Designing a minibinder against a plant peptide-methionine (R)-S-oxide reductase

The starting design was a helical minibinder of 79 residues, set against a flowering plant's peptide-methionine (R)-S-oxide reductase, an enzyme that repairs oxidized methionine. All structures and binding effects described here were computed, and however plausible, none was measured.

Target sequence: MAAAAATGSVQKGEEEWRAVLSPEQFRILRQKGTEYPGTGEYVDFNKEGIYGCAGCKTPLYKSTTKFNAGCGWPAFFDGIPGAITRTVDPDGRRIEINCAACGGHLGHVFKGEGFGTPTDERHCVNSVSLKFSPAEPSL

Starting binder sequence: MKISEKIFERVMRFMKLNIEHIKFEDEKLYKRMEKAYEYYKKHGKEAFPPEFVEELEKKEGSQRLFTKALTRLVKKYFQ

The binder lay across a loop-rich surface, mainly using its first and fourth helices. On the first, binder F14, L17, N18 and H21 gathered around target C71 and W73, while binder E25 and the loop residue D26 reached target T34 and Y36. On the fourth, binder Q63 and R64 hydrogen-bonded to the target's backbone along G38 to D44 and at C71 and G72.

The first variant replaced E with M at position 25. The glutamate had formed a salt bridge with target R27 and a hydrogen bond to the backbone of T34. The modelled interface improved, and this variant became the current lead. Methionine gave up both polar contacts and lay along target T34, E35, Y36 and P37, suggesting that a flexible nonpolar chain suited this loop better than an exposed charge pair.

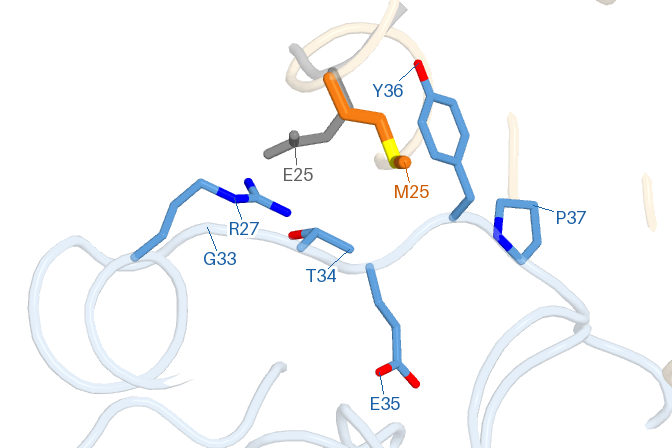
E to M at position 25 near target R27 and G33 to P37, with the old side chain gray, the new one orange and target residues blue. These views use one predicted model apiece and draw its polar contacts as dashes; the discussion ignores those that don't recur across predictions.

Next came Q to H at position 63, where glutamine had hydrogen-bonded to target N68 and the backbone of V43, C71 and G72. The variant was predicted to bind far worse. It could not be placed reliably on the target, so its contacts are unknown; a rigid ring may have fitted poorly where a slender chain had threaded between loops.

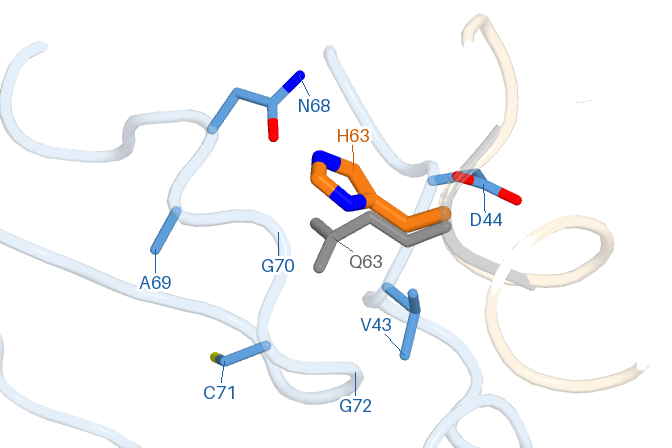
Q to H at position 63, with target V43, D44 and N68 to G72.

At position 64, R was changed to E. The arginine had rested against target V43 and hydrogen-bonded to the backbone of G38, T39 and G40. The replacement was expected to reduce affinity. Glutamate kept the main-chain bond to target D44 but placed a negative charge near that acid, and it could not donate hydrogen bonds to the loop's carbonyls. Both probably contributed.

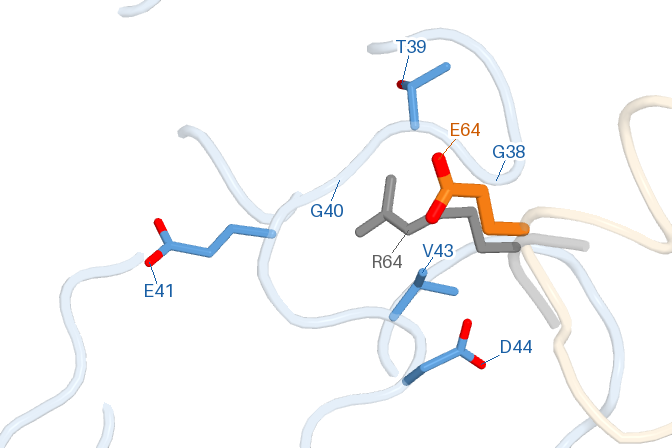
R to E at position 64, beside target G38 to E41, V43 and D44.

The same arginine, with its hold on the target's G38 to G40 backbone, was then changed from R to W. This was predicted to be strongly deleterious, and no dependable binding arrangement emerged. A bulky indole presumably could not reproduce arginine's reach and spread of hydrogen-bond donors.

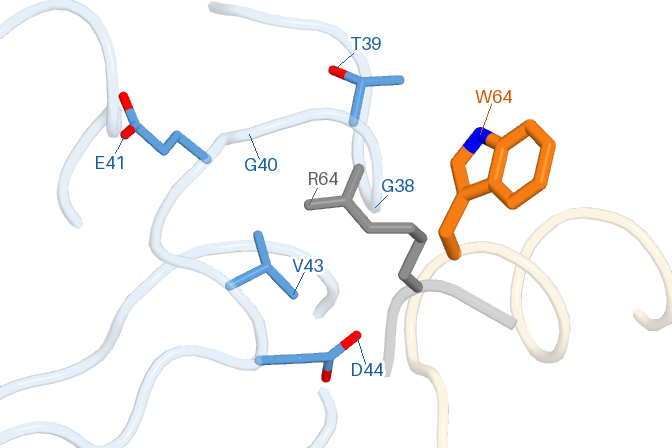
R to W at position 64, with target G38 to E41, V43 and D44.

E to P at position 20 removed a glutamate that paired with target R93, touched R94 and sat near the like charge of D91. The predicted effect was neutral. Proline only grazed target R94, and some hydrogen bonds from binder Q63 also disappeared. The salt bridge was apparently dispensable, although the contacts do not explain why a helix tolerated proline here.

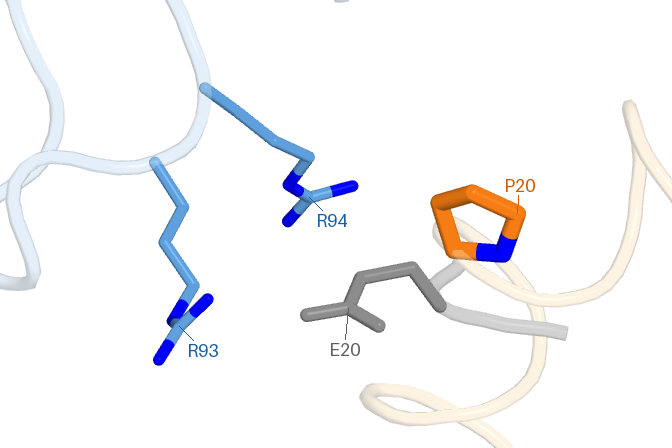
E to P at position 20, near target R93 and R94.

Binder R13, which leaned on target F115, was the site of the next replacement, R to Q. It was predicted to be harmless. Glutamine kept the same contact, which suggests that the positive charge mattered little.

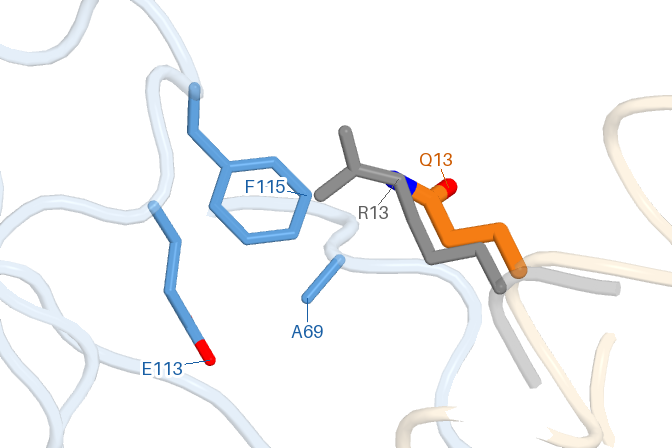
R to Q at position 13, with target A69, E113 and F115.

M to I at position 25 altered the side chain spanning target T34 to P37. The modelled interface was essentially unchanged, and methionine stayed. Isoleucine touched just T34 and Y36, so nonpolar contact with that part of the loop may have been enough.

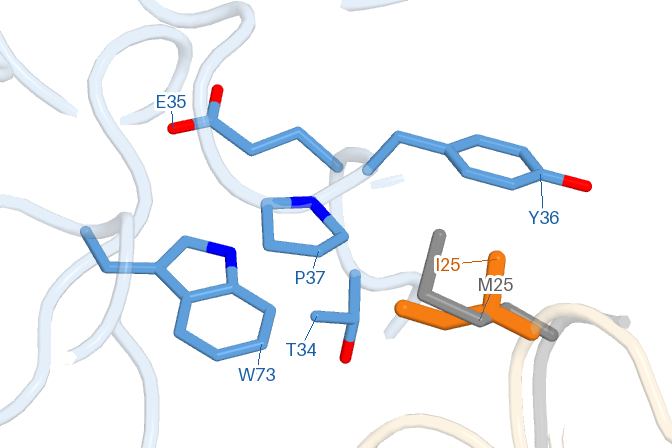
M to I at position 25, with target T34 to P37 and W73.

F to Y at position 14 added a hydroxyl to the ring resting on target C71. Predicted binding stayed about the same. Tyrosine still met C71, and its hydroxyl found no hydrogen-bond partner on the target, so the ring probably did the work in both cases.

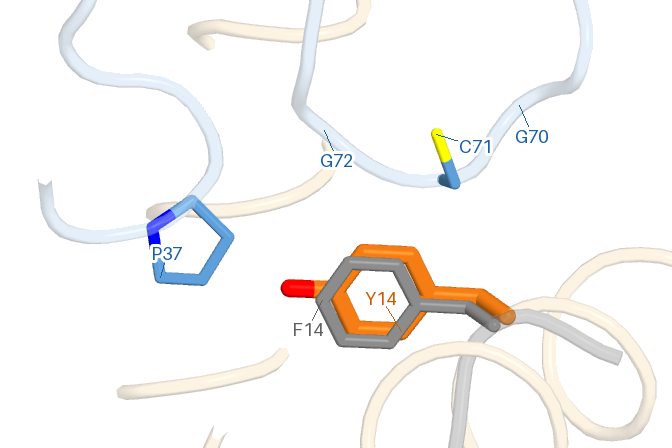
F to Y at position 14, near target P37 and G70 to G72.

The following variant carried I to P at position 22, where isoleucine had only brushed target P37. Here the modelled interface deteriorated. Proline lightly touched target R94, binder M25 lost target T34, and binder K23 came close to the like charge of R94. These shifts suggest that proline, lacking a backbone NH, distorted the end of the first helix.

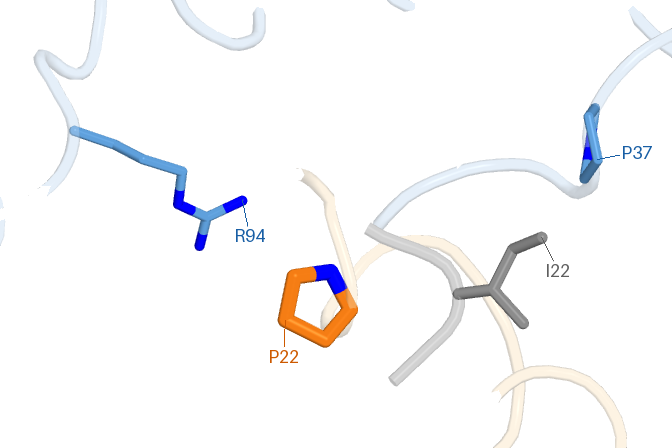
I to P at position 22, with target P37 and R94.

V to A at position 53 shortened a third-helix residue that had no lasting contact with the target. The replacement was predicted to be neutral. Alanine made no steady contact either, consistent with a position outside the interface.

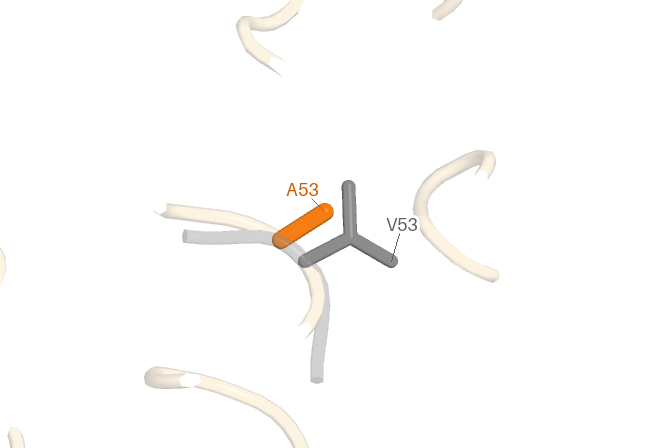
V to A at position 53, with no target residue near enough to be drawn.

Q to K at position 63 returned to the glutamine that bonded to the target's V43, C71 and G72 backbone. Lysine was predicted to bind worse. It still reached target N68 and D44, but those other backbone bonds were gone, as was the bond from binder R64 to target G38. Its longer chain and charged tip likely matched the space less well.

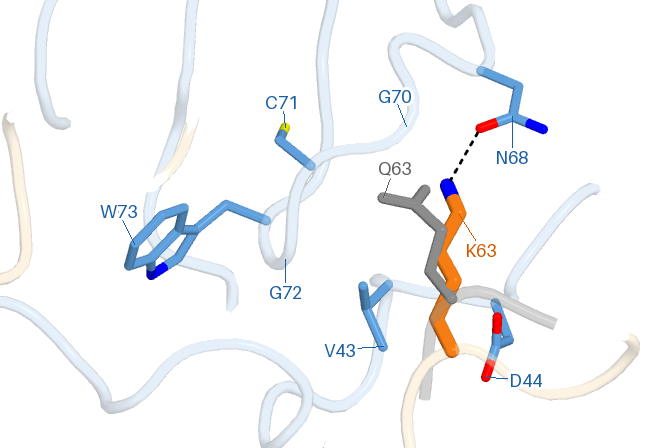
Q to K at position 63, among target V43, D44, N68 and G70 to W73.

E to Q at position 20 took the charge off the side chain lying by target D91, R93 and R94. No real change in affinity was expected from the result. Glutamine made only glancing contact with the arginines; losing the attraction to R93 may have been offset by losing the repulsion from D91.

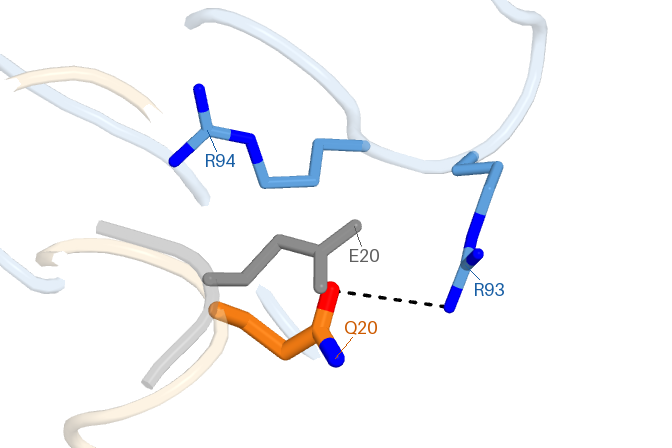
E to Q at position 20, beside target R93 and R94.

One variant combined E to K at position 20, H to E at position 21 and T to S at position 67. In the current lead, binder E20 paired with target R93, binder H21 touched target W73, R94, H108 and F110, and binder T67 rested on target P37 and G38. The variant was predicted to bind far better and became the current lead, carrying all three replacements along with M25.

Binder K20 now lay against target F110 and formed a salt bridge with E113, despite the nearby positive R122. Binder E21 stayed on target W73, formed a salt bridge with R94 and hydrogen-bonded to H108. Binder S67 touched the target only lightly, while binder L17 gained target A69 and F115. Better charge matching is a plausible explanation, but no replacement was tested alone, so none can take the credit.

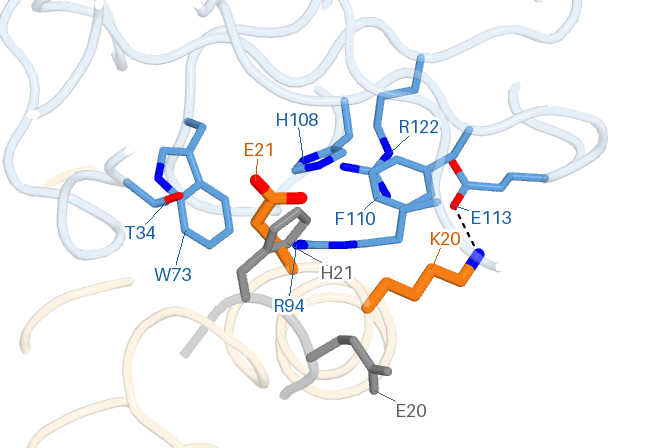
H to E at position 21 and E to K at position 20, with target T34, W73, R94, H108, F110, E113 and R122.

In this background, Q to E at position 63 changed a glutamine that touched target V43 and bonded to the backbone of G70. The effect was predicted to be neutral, and glutamine was kept. Glutamate hydrogen-bonded to the target backbone from G70 to G72. Since histidine and lysine had fared poorly, glutamine's shape and ability to accept hydrogen bonds probably mattered more than its neutrality.

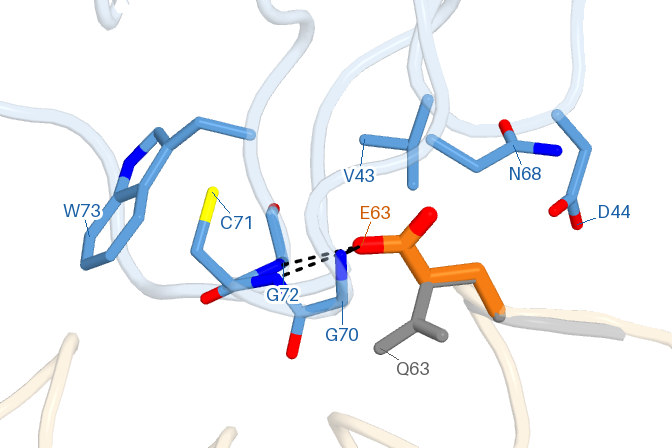
Q to E at position 63, among target V43, D44, N68 and G70 to W73.

R to I at position 64 replaced the arginine, now bonded to the backbone of target T39 and G40. The modelled interface deteriorated sharply. Isoleucine touched target G38, V43 and D44 and kept the main-chain bond to D44, but the bonds to T39 and G40 vanished. As with glutamate and tryptophan, the likely problem was the missing guanidinium group.

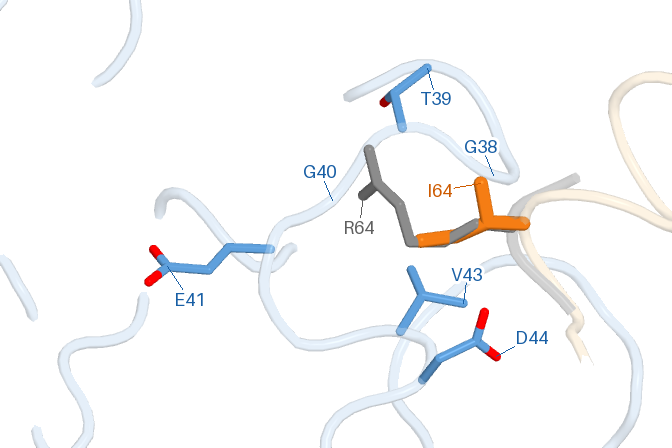
R to I at position 64, with target G38 to E41, V43 and D44.

Another variant brought together I to L at position 3, L to Y at position 17 and S to V at position 67. Binder I3 had no steady target contact, binder L17 nestled among target A69, C71, F115 and R122, and binder S67 skimmed target P37, G38 and G72. The combination was expected to reduce affinity greatly, and the model could not settle on a complex. Crowding by tyrosine is one possibility, but the three effects cannot be separated.

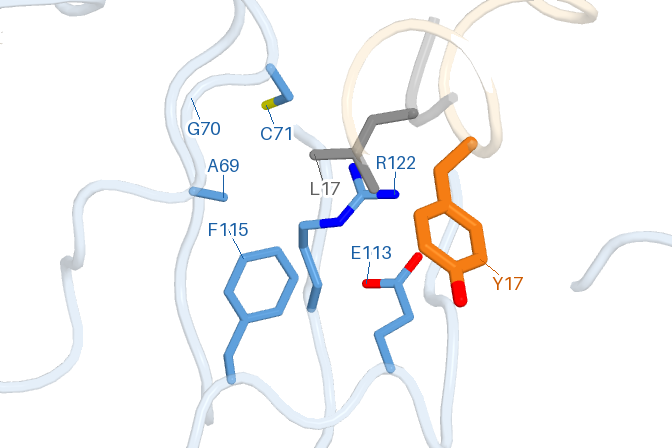
L to Y at position 17, with target A69 to C71, E113, F115 and R122.

I to L at position 22 changed a residue that by now touched target W73. It was predicted to be harmless, though leucine had no persistent target contact. Set beside the proline result, this suggests that the position mattered more for helix shape than for touching the target.

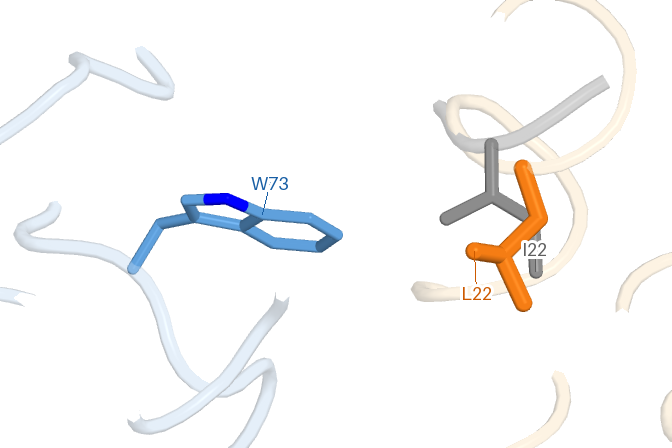
I to L at position 22, near target W73.

N to S at position 18 shortened an asparagine that touched target P37 and W73 and hydrogen-bonded to the backbone of C71. The replacement was predicted to be beneficial, and it joined the current lead. Serine kept only the W73 contact, while binder E21 gained target F110 and binder F24 gained target R93. A smaller residue may have let the helix settle better, but the E21 contact also appeared in variants with no predicted gain, so the contacts do not fully explain the result.

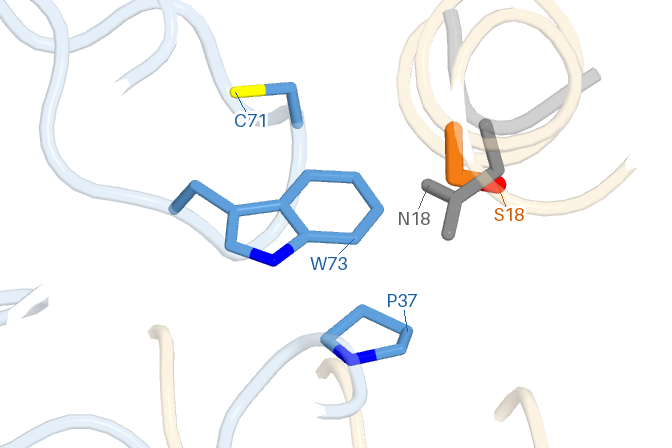
N to S at position 18, with target P37, C71 and W73.

That variant was the best overall. It differed from the start by S18, K20, E21, M25 and S67, had a confidently modelled interface and was predicted to bind far better than the starting design.

Final binder sequence: MKISEKIFERVMRFMKLSIKEIKFMDEKLYKRMEKAYEYYKKHGKEAFPPEFVEELEKKEGSQRLFSKALTRLVKKYFQ

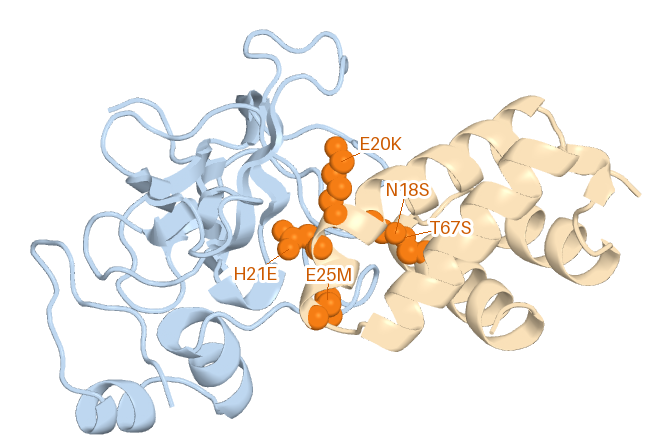
The final complex, with the target pale blue, the binder pale orange and the side chains that differ from the start as orange spheres.

For this target, the predictions favor arginine at binder position 64 to hydrogen-bond with the target's G38 to G40 loop, and glutamine or glutamate at 63 beside target V43 and G70. On the first helix, they favor an aromatic ring at 14 and the retained leucine at 17 over target C71, a small serine at 18 against target W73, and methionine or isoleucine at 25 along target T34 and Y36. Lysine at 20 facing target E113, glutamate at 21 facing target R94 and H108, and serine at 67 are favored as a set. Binder positions 13 and 53 tolerated the changes tried. The predictions argue against acidic, aromatic or branched nonpolar replacements at 64, histidine or lysine at 63, proline at 22, and the combination of leucine at 3, tyrosine at 17 and valine at 67.